# A minibinder on the helices and loops of GTP pyrophosphokinase

The surface covered by this 94-residue minibinder belongs to a GTP pyrophosphokinase from Rhizobiaceae. Its helical part presents a leucine, an alanine and a tryptophan alongside acidic side chains, and neighboring loops add threonine, asparagine, proline and valine. The binder meets this surface with its second and third helices.

Target sequence: MTDLESAISLAVKLHAGQTDKSGKPYILHPLRVMLSLDGEQDMVVGVLHDVVEDCTTGHGDILALFGEDVWSAVMALTRNPVETYEDFILRAKANGIARRVKIADIKDNMRPGAEHLLPRYEKALAVLLSA

Starting binder: MEEQFDKLAEYLKDSSNEKAKRYARLSKESFLFYKNKYEYKLEQLDKLLEEGKGVSKEEVKKLKKEVEKAMEEQLKHEVNNAFEHVFKILEEAQ

In silico complex, binder last:
Amino acid sequence: MTDLESAISLAVKLHAGQTDKSGKPYILHPLRVMLSLDGEQDMVVGVLHDVVEDCTTGHGDILALFGEDVWSAVMALTRNPVETYEDFILRAKANGIARRVKIADIKDNMRPGAEHLLPRYEKALAVLLSA
Amino acid sequence: MEEQFDKLAEYLKDSSNEKAKRYARLSKESFLFYKNKYEYKLEQLDKLLEEGKGVSKEEVKKLKKEVEKAMEEQLKHEVNNAFEHVFKILEEAQ
Repeated sequence: MTDLESAISLAVKLHAGQTDKSGKPYILHPLRVMLSLDGEQDMVVGVLHDVVEDCTTGHGDILALFGEDVWSAVMALTRNPVETYEDFILRAKANGIARRVKIADIKDNMRPGAEHLLPRYEKALAVLLSA
Repeated sequence: MEEQFDKLAEYLKDSSNEKAKRYARLSKESFLFYKNKYEYKLEQLDKLLEEGKGVSKEEVKKLKKEVEKAMEEQLKHEVNNAFEHVFKILEEAQ
């Protein structure tokens, strides 16, 4: 199996049984994020970006299975509650892979029914897209 | 459990295997991330026990025990994972 196939398989396994607010399988969000990205490494990180935050098992193996570049990007995409949202966005921006994945993630979250969150999303996108 | 990473670093001190050394450092970063995350959650629960209005102190204490158990399990997993894979890296270099 390629690294991408392994990442998809792991994400499906770890998110199994989780649903989004509409009652649909949660795994659909990481898959849409992955499919919006170019390049295998970005897609691997895209499909895995929520496994550390949303799952309590298997995530400790990302470093062992996918190496330090993937691990570093996934960790940069994982919130730490001790930081502000702005500091989290800056941390994600500092990692090239995490930056591209976070942009895709925010765009996927900008869906019907999310209008009350748009100011936050637009501010975060402005930061991520700036030089 | 955090002292286990000091033991791992000391074991690797004179090793020429840079992959093993980097894995140990990154594994410690992962451990500290989870430790900080759980400690923050426990601090918020303690504030609810001291200051909370309209909350069941018994339900908060139950949740605190669940968080403490999850923390212990996660941190132990990070330590075990670090030792297992560092030594696997060293073995592969033979």

All structures and outcomes here come from predictions of the interface, and none has been tested by experiment. Each variant is made from the running best, the top-ranked design so far, and compared with it.

## The target's helical face, from Gly60 to Trp71

The mutation L26V, in helix 2, scores below the starting design. Binder Leu26 lies against target Leu63, Glu68 and Trp71, and with valine in its place the binder cannot be positioned reliably. Valine is shorter and branches next to the backbone, so it probably fills this space less well and suits the helix less. Leu26 stays.

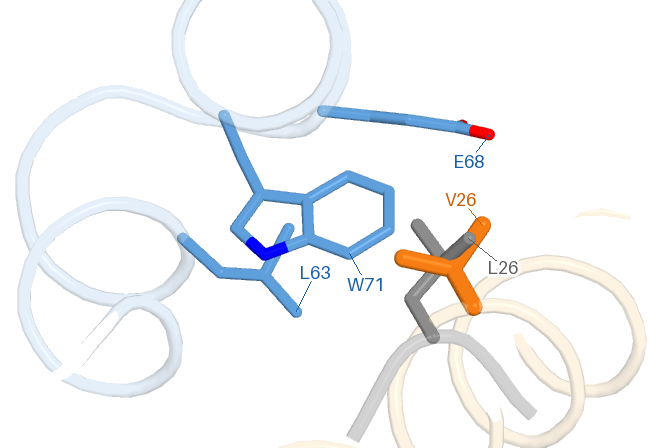
L26V beside target Leu63, Glu68 and Trp71, with the old side chain in gray, the new one in orange and the target's residues in blue. These views use one predicted model apiece and draw its polar contacts as dashes; the discussion ignores those that don't recur across predictions.

With N81V, in helix 3, the binder is predicted to bind far more tightly. Its Asn81 makes a hydrogen bond to target Asp61, whereas valine rests against both Gly60 and Asp61. Glycine leaves its backbone exposed, and a compact nonpolar group may cover it more cheaply than an amide that must shed water.

Elsewhere, binder Tyr34 gains a hydrogen bond to the backbone of target His59. The variant comes out ahead even though binder Tyr23 leaves target Ala64 and binder Glu78 approaches the like charge of target Asp61. N81V is carried forward.

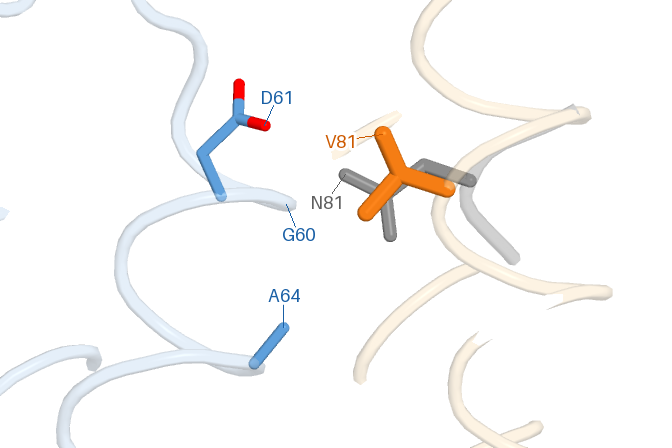
N81V with target Gly60, Asp61 and Ala64.

H85L, one turn along the same helix, scores above the N81V design and joins the running best. Binder His85 touches target Ala64, while leucine reaches Leu63 as well. These target side chains offer no hydrogen-bonding partner, so a hydrocarbon plausibly matches them better than a polar ring. Binder Phe33 meanwhile loses touch with target Met75 and Asn80.

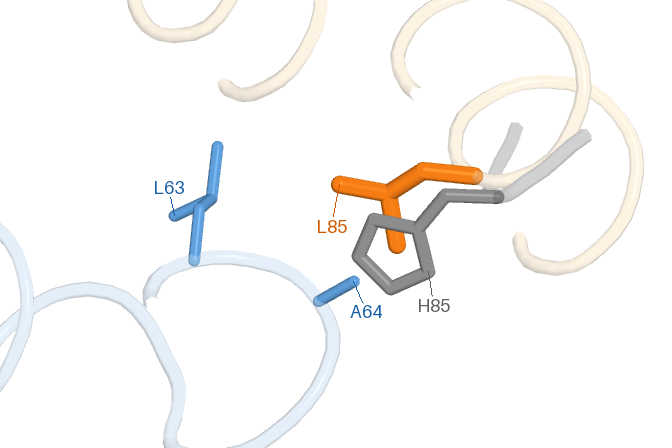
H85L next to target Leu63 and Ala64.

A variant combining R22L and Y23L in helix 2 scores far below the running best. Binder Arg22 forms a salt bridge with target Glu68, and binder Tyr23 lies against target Leu63 and Glu68 while hydrogen bonding to the backbone of Glu68. Leucine side chains can make neither polar link, which may be why no dependable model of the complex emerges. The cost cannot be divided between the two mutations, and neither is kept.

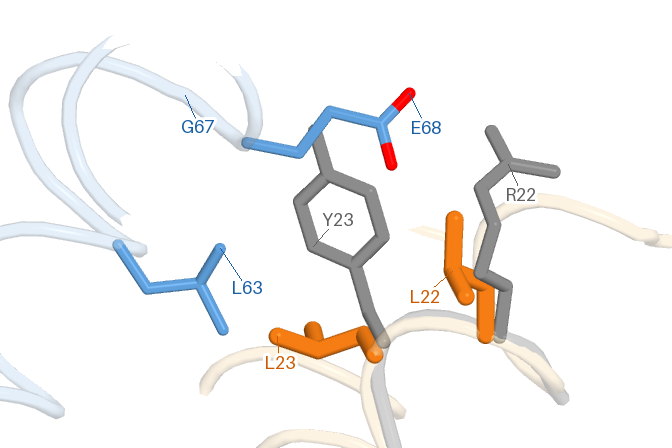
R22L and Y23L, laid onto the earlier design's pose, near target Leu63, Gly67 and Glu68.

## Helix 2 across target Trp71 and His59

E29W is predicted to bind much more weakly and is set aside. Binder Glu29 leans on target Trp71, as does the new tryptophan. Binder Phe33 even regains target Met75 and Asn80, and binder Tyr34 adds a hydrogen bond to the backbone of target Thr57. These contacts do not explain the drop, and they show that a design can touch more of its target yet rank lower.

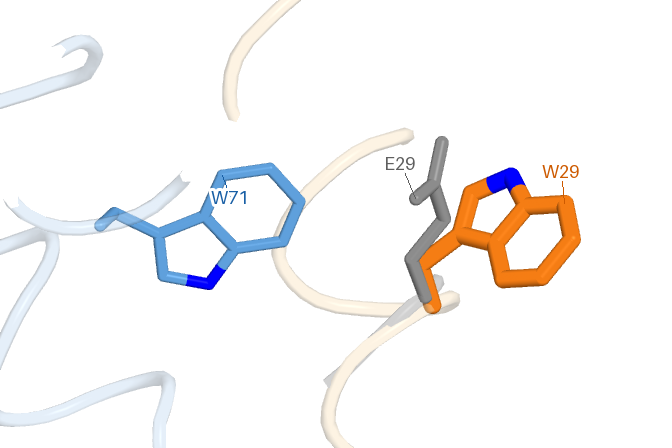
E29W against target Trp71.

Together, Y23E and Y34R score far below the running best. Binder Tyr34 ordinarily covers target Gly58 and His59 and hydrogen bonds to the backbones of Val52 and His59, while binder Tyr23 sits on target Leu63 and Glu68. With both rings replaced, the binding arrangement becomes uncertain. A glutamate near target Glu68 could be repelled, and arginine may fit poorly where Tyr34 lies, but this pair tests neither idea separately.

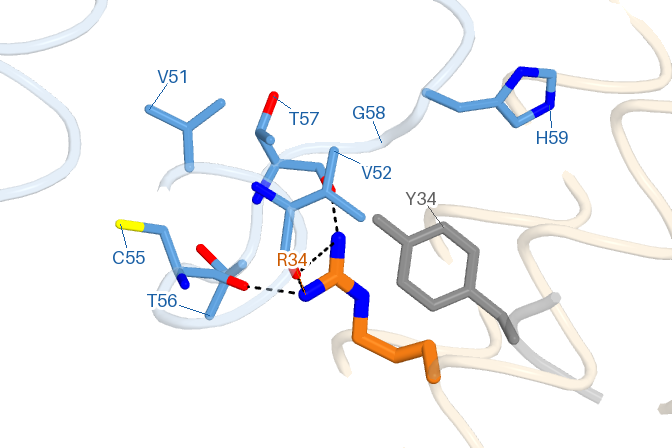
Y34R among target Val52, Thr57, Gly58, His59 and their neighbors.

The mutation E29I scores about level with the running best, so Glu29 remains. Isoleucine keeps the contact with target Trp71, and binder Phe33 again picks up target Met75 and Asn80. The negative charge at binder position 29 thus appears dispensable. Since glutamate and isoleucine both serve, the trouble with tryptophan may be its bulk.

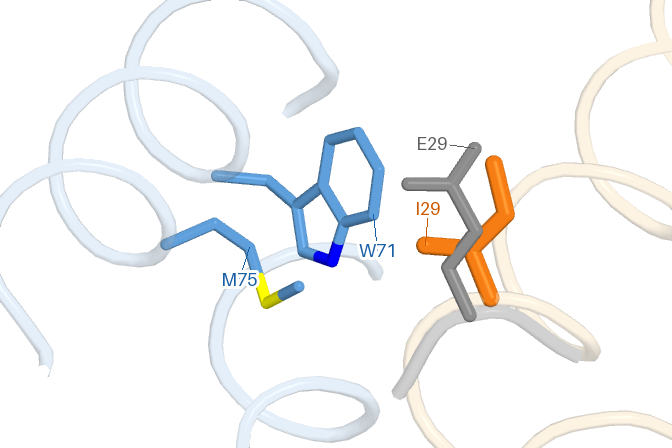
E29I with target Trp71 and Met75.

Y34I leaves predicted binding essentially unchanged. Isoleucine only grazes target Gly58 and His59 and cannot reproduce the tyrosine's hydrogen bonds to the target backbone. Elsewhere, binder Phe33 gains target Met75 and Asn80, and binder Glu78 meets target Gly58. Either these contacts compensate, or the tyrosine's bonds contribute less than their appearance suggests. The running best keeps Tyr34.

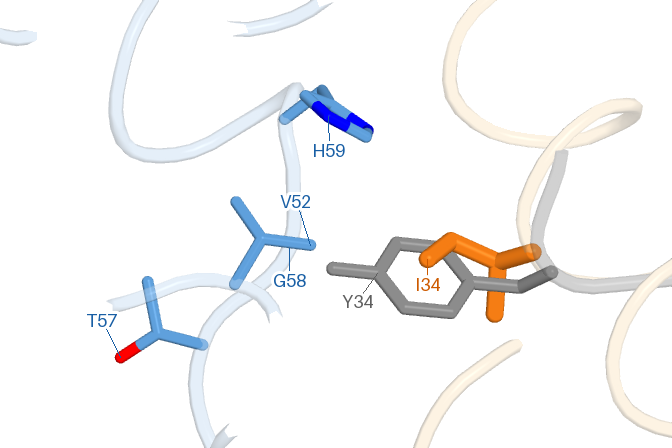
Y34I beside target Val52, Thr57, Gly58 and His59.

## Around target Leu63 and out to the Pro81 loop

The variant carrying L26I and Y40W is predicted to bind far more weakly. Both new side chains keep the old partners: target Leu63 and Trp71 for binder position 26, and target Pro81 and Val82 for position 40. Binder Val81 loses target Asp61, while binder Phe33 gains target Met75 and Asn80. Such similar contacts give no clear cause. Isoleucine shares the branching of the valine tried earlier, but the larger ring at position 40 could equally be responsible.

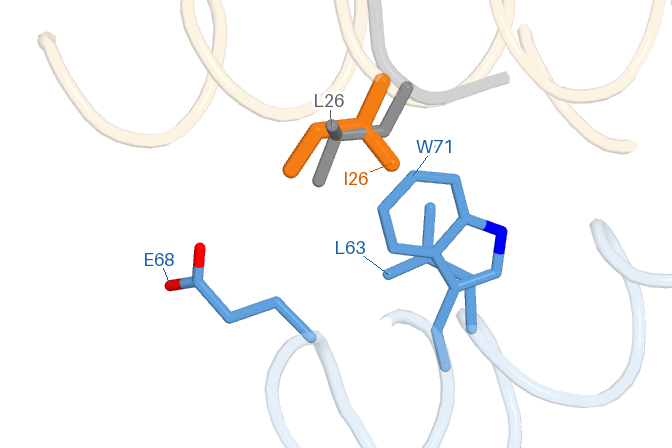
L26I with target Leu63, Glu68 and Trp71.

L85M also scores far below the running best. Methionine retains target Ala64 but gives up Leu63, the contact that binder Leu85 adds over histidine. Binder Tyr23 also leaves target Glu68, moving its hydrogen bond to the backbone of Ala64, and binder Val81 slips off target Asp61. Nonpolar character alone seems insufficient here. Leucine's forked end may seat helix 3 in a way that a flexible, unbranched chain does not.

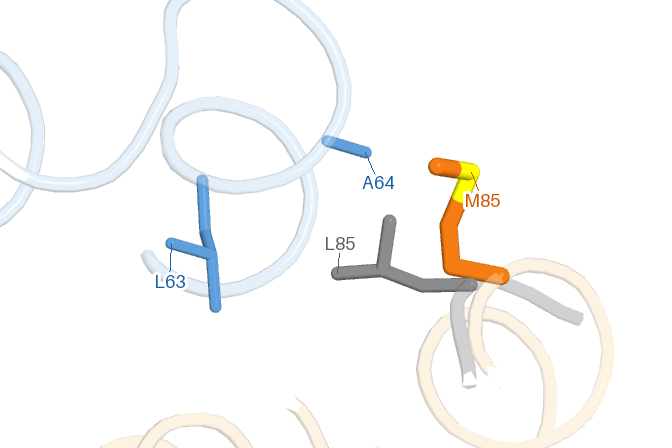
L85M near target Leu63 and Ala64.

Pairing Y23S with E29W gives a variant predicted to bind much more weakly. Its position on the target is unresolved. Serine is probably too short to span target Leu63 and Glu68 as binder Tyr23 does. However, tryptophan opposite target Trp71 already causes a large drop by itself, so the result says little about the serine.

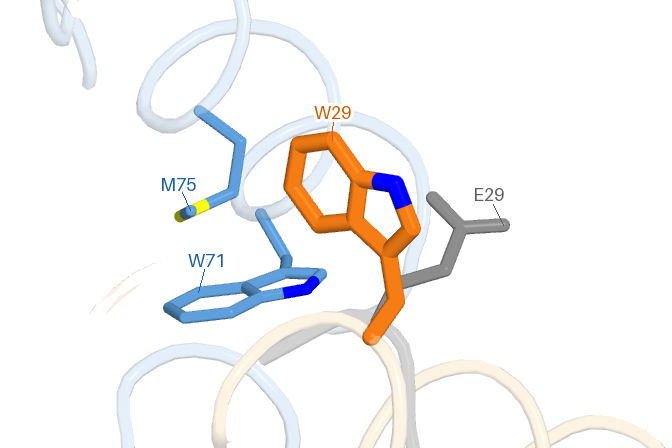
E29W alongside target Trp71 and Met75.

The mutations L26M and S27Q together score below the running best. Binder Met26 keeps target Leu63 and Trp71 and adds Glu68. Where binder Ser27 only brushes target Leu63, glutamine lies against Gly60 and Leu63 and hydrogen bonds to the Gly60 backbone.

The surroundings rearrange too. Binder Tyr23 loses its hydrogen bond to target Glu68, and binder Tyr34 trades target His59 for the backbone of Thr57. Binder Glu29 reaches target Met75, and binder Gln74 bonds to the backbone of target Thr56. The longer side chains may win their contacts by displacing a better overall fit, and neither is carried forward.

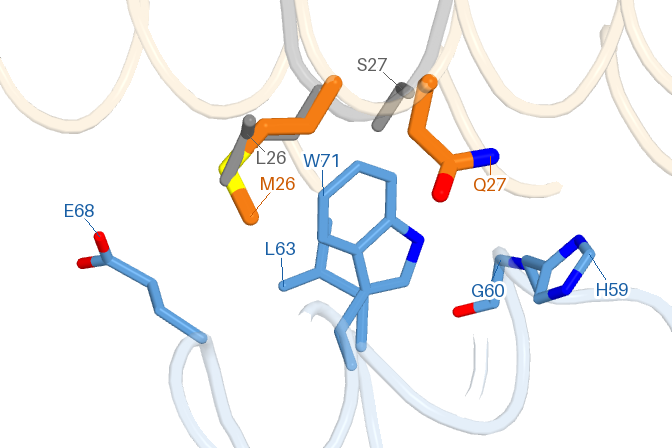
L26M and S27Q among target His59, Gly60, Leu63, Glu68 and Trp71.

## Near the target's acidic residues, Glu68 and Asp61

With Y23P and E78P, the design scores far below the running best. The mutations remove side chains that hydrogen bond to the target backbone, binder Tyr23 at Glu68 and binder Glu78 at Gly60, and no trustworthy complex is obtained. Proline lacks the backbone hydrogen that a helix uses for its own bonding, so both contact helices may be distorted. Any relief from removing a negative charge near target Asp61 fails to offset the loss.

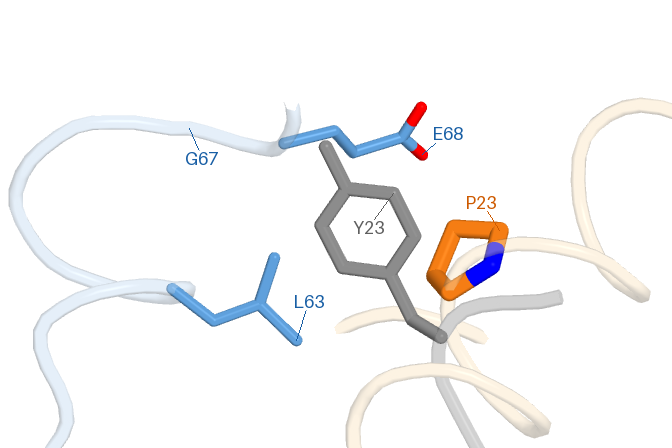
Y23P near target Leu63, Gly67 and Glu68.

Y23R alone is predicted to bind far more weakly. A positive charge near target Glu68 looks attractive, yet the model finds no convincing placement for this binder. Binder Arg22 already pairs with that glutamate, so a second arginine may add crowding and repulsion while sacrificing the tyrosine's fit against target Leu63 and Glu68. This single mutation shows that position 23 is sensitive in itself.

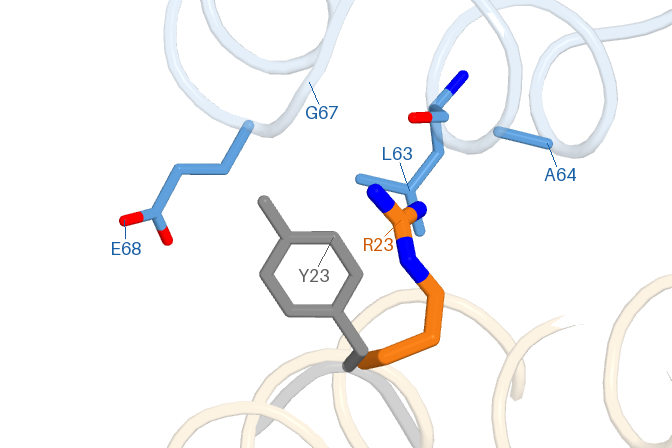
Y23R, laid onto the earlier design's pose, with target Leu63, Ala64, Gly67 and Glu68.

V81I scores on a par with the running best, which keeps Val81. Isoleucine still covers target Gly60, although it lacks valine's contact with Asp61. Both side chains are nonpolar and branched near the backbone, suggesting that covering Gly60 is the main job of this binder position.

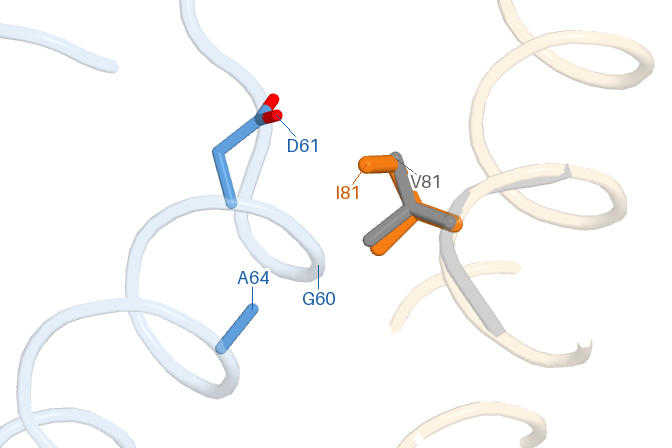
V81I beside target Gly60, Asp61 and Ala64.

## From target Glu68 to the Asn80 loop

The combination of Y23N and F33W scores above the running best and replaces it. Binder Asn23 gives up the tyrosine's packing against target Leu63 and Glu68 but makes its own hydrogen bond to Glu68. Binder Phe33 touches target His59 and Thr78, and tryptophan keeps both while extending to Met75 and Asn80, with a backbone hydrogen bond to Asn80.

The larger ring plausibly fills the space between the target's helices and loop more completely, while a neutral amide suffices beside the glutamate. Neither mutation is tested alone, so the gain belongs to the pair.

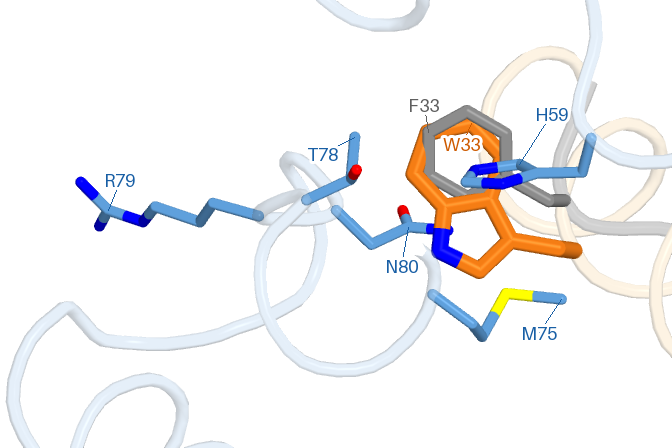
F33W among target His59, Met75, Thr78, Arg79 and Asn80.

## The whole interface

The best design overall carries Y23N, F33W, N81V and H85L, and it is predicted to bind far more tightly than the starting design.

Final binder: MEEQFDKLAEYLKDSSNEKAKRNARLSKESFLWYKNKYEYKLEQLDKLLEEGKGVSKEEVKKLKKEVEKAMEEQLKHEVNVAFELVFKILEEAQ

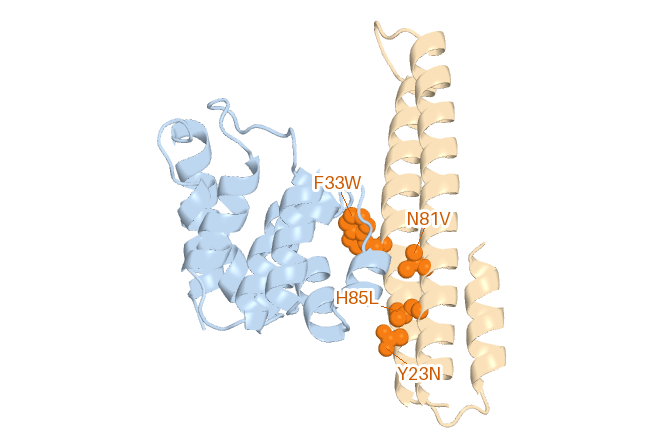
The final complex, with the target in pale blue, the binder in pale orange and the side chains that differ from the start as orange spheres.

On helix 3, where single mutations give the clearest evidence, the predictions favor branched nonpolar side chains: valine or isoleucine at binder position 81 over target Gly60, and leucine at position 85 across target Leu63 and Ala64.

On helix 2, they favor binder Leu26 against target Leu63 and Trp71, together with the pairing of Asn23 at target Glu68 and Trp33 at the target's Asn80 loop. The best design also retains the salt bridge from binder Arg22 and the contact of binder Tyr40 with target Pro81 and Val82, though neither position is varied alone. Binder positions 29 and 34 each accept isoleucine with little predicted change.

The predictions disfavor valine at binder position 26, tryptophan at 29, arginine at 23 and methionine at 85, as well as the pair of prolines in the contact helices. Around target Leu63 in particular, they favor matching the shape of the surface, since even exchanging one nonpolar side chain for another can weaken predicted binding.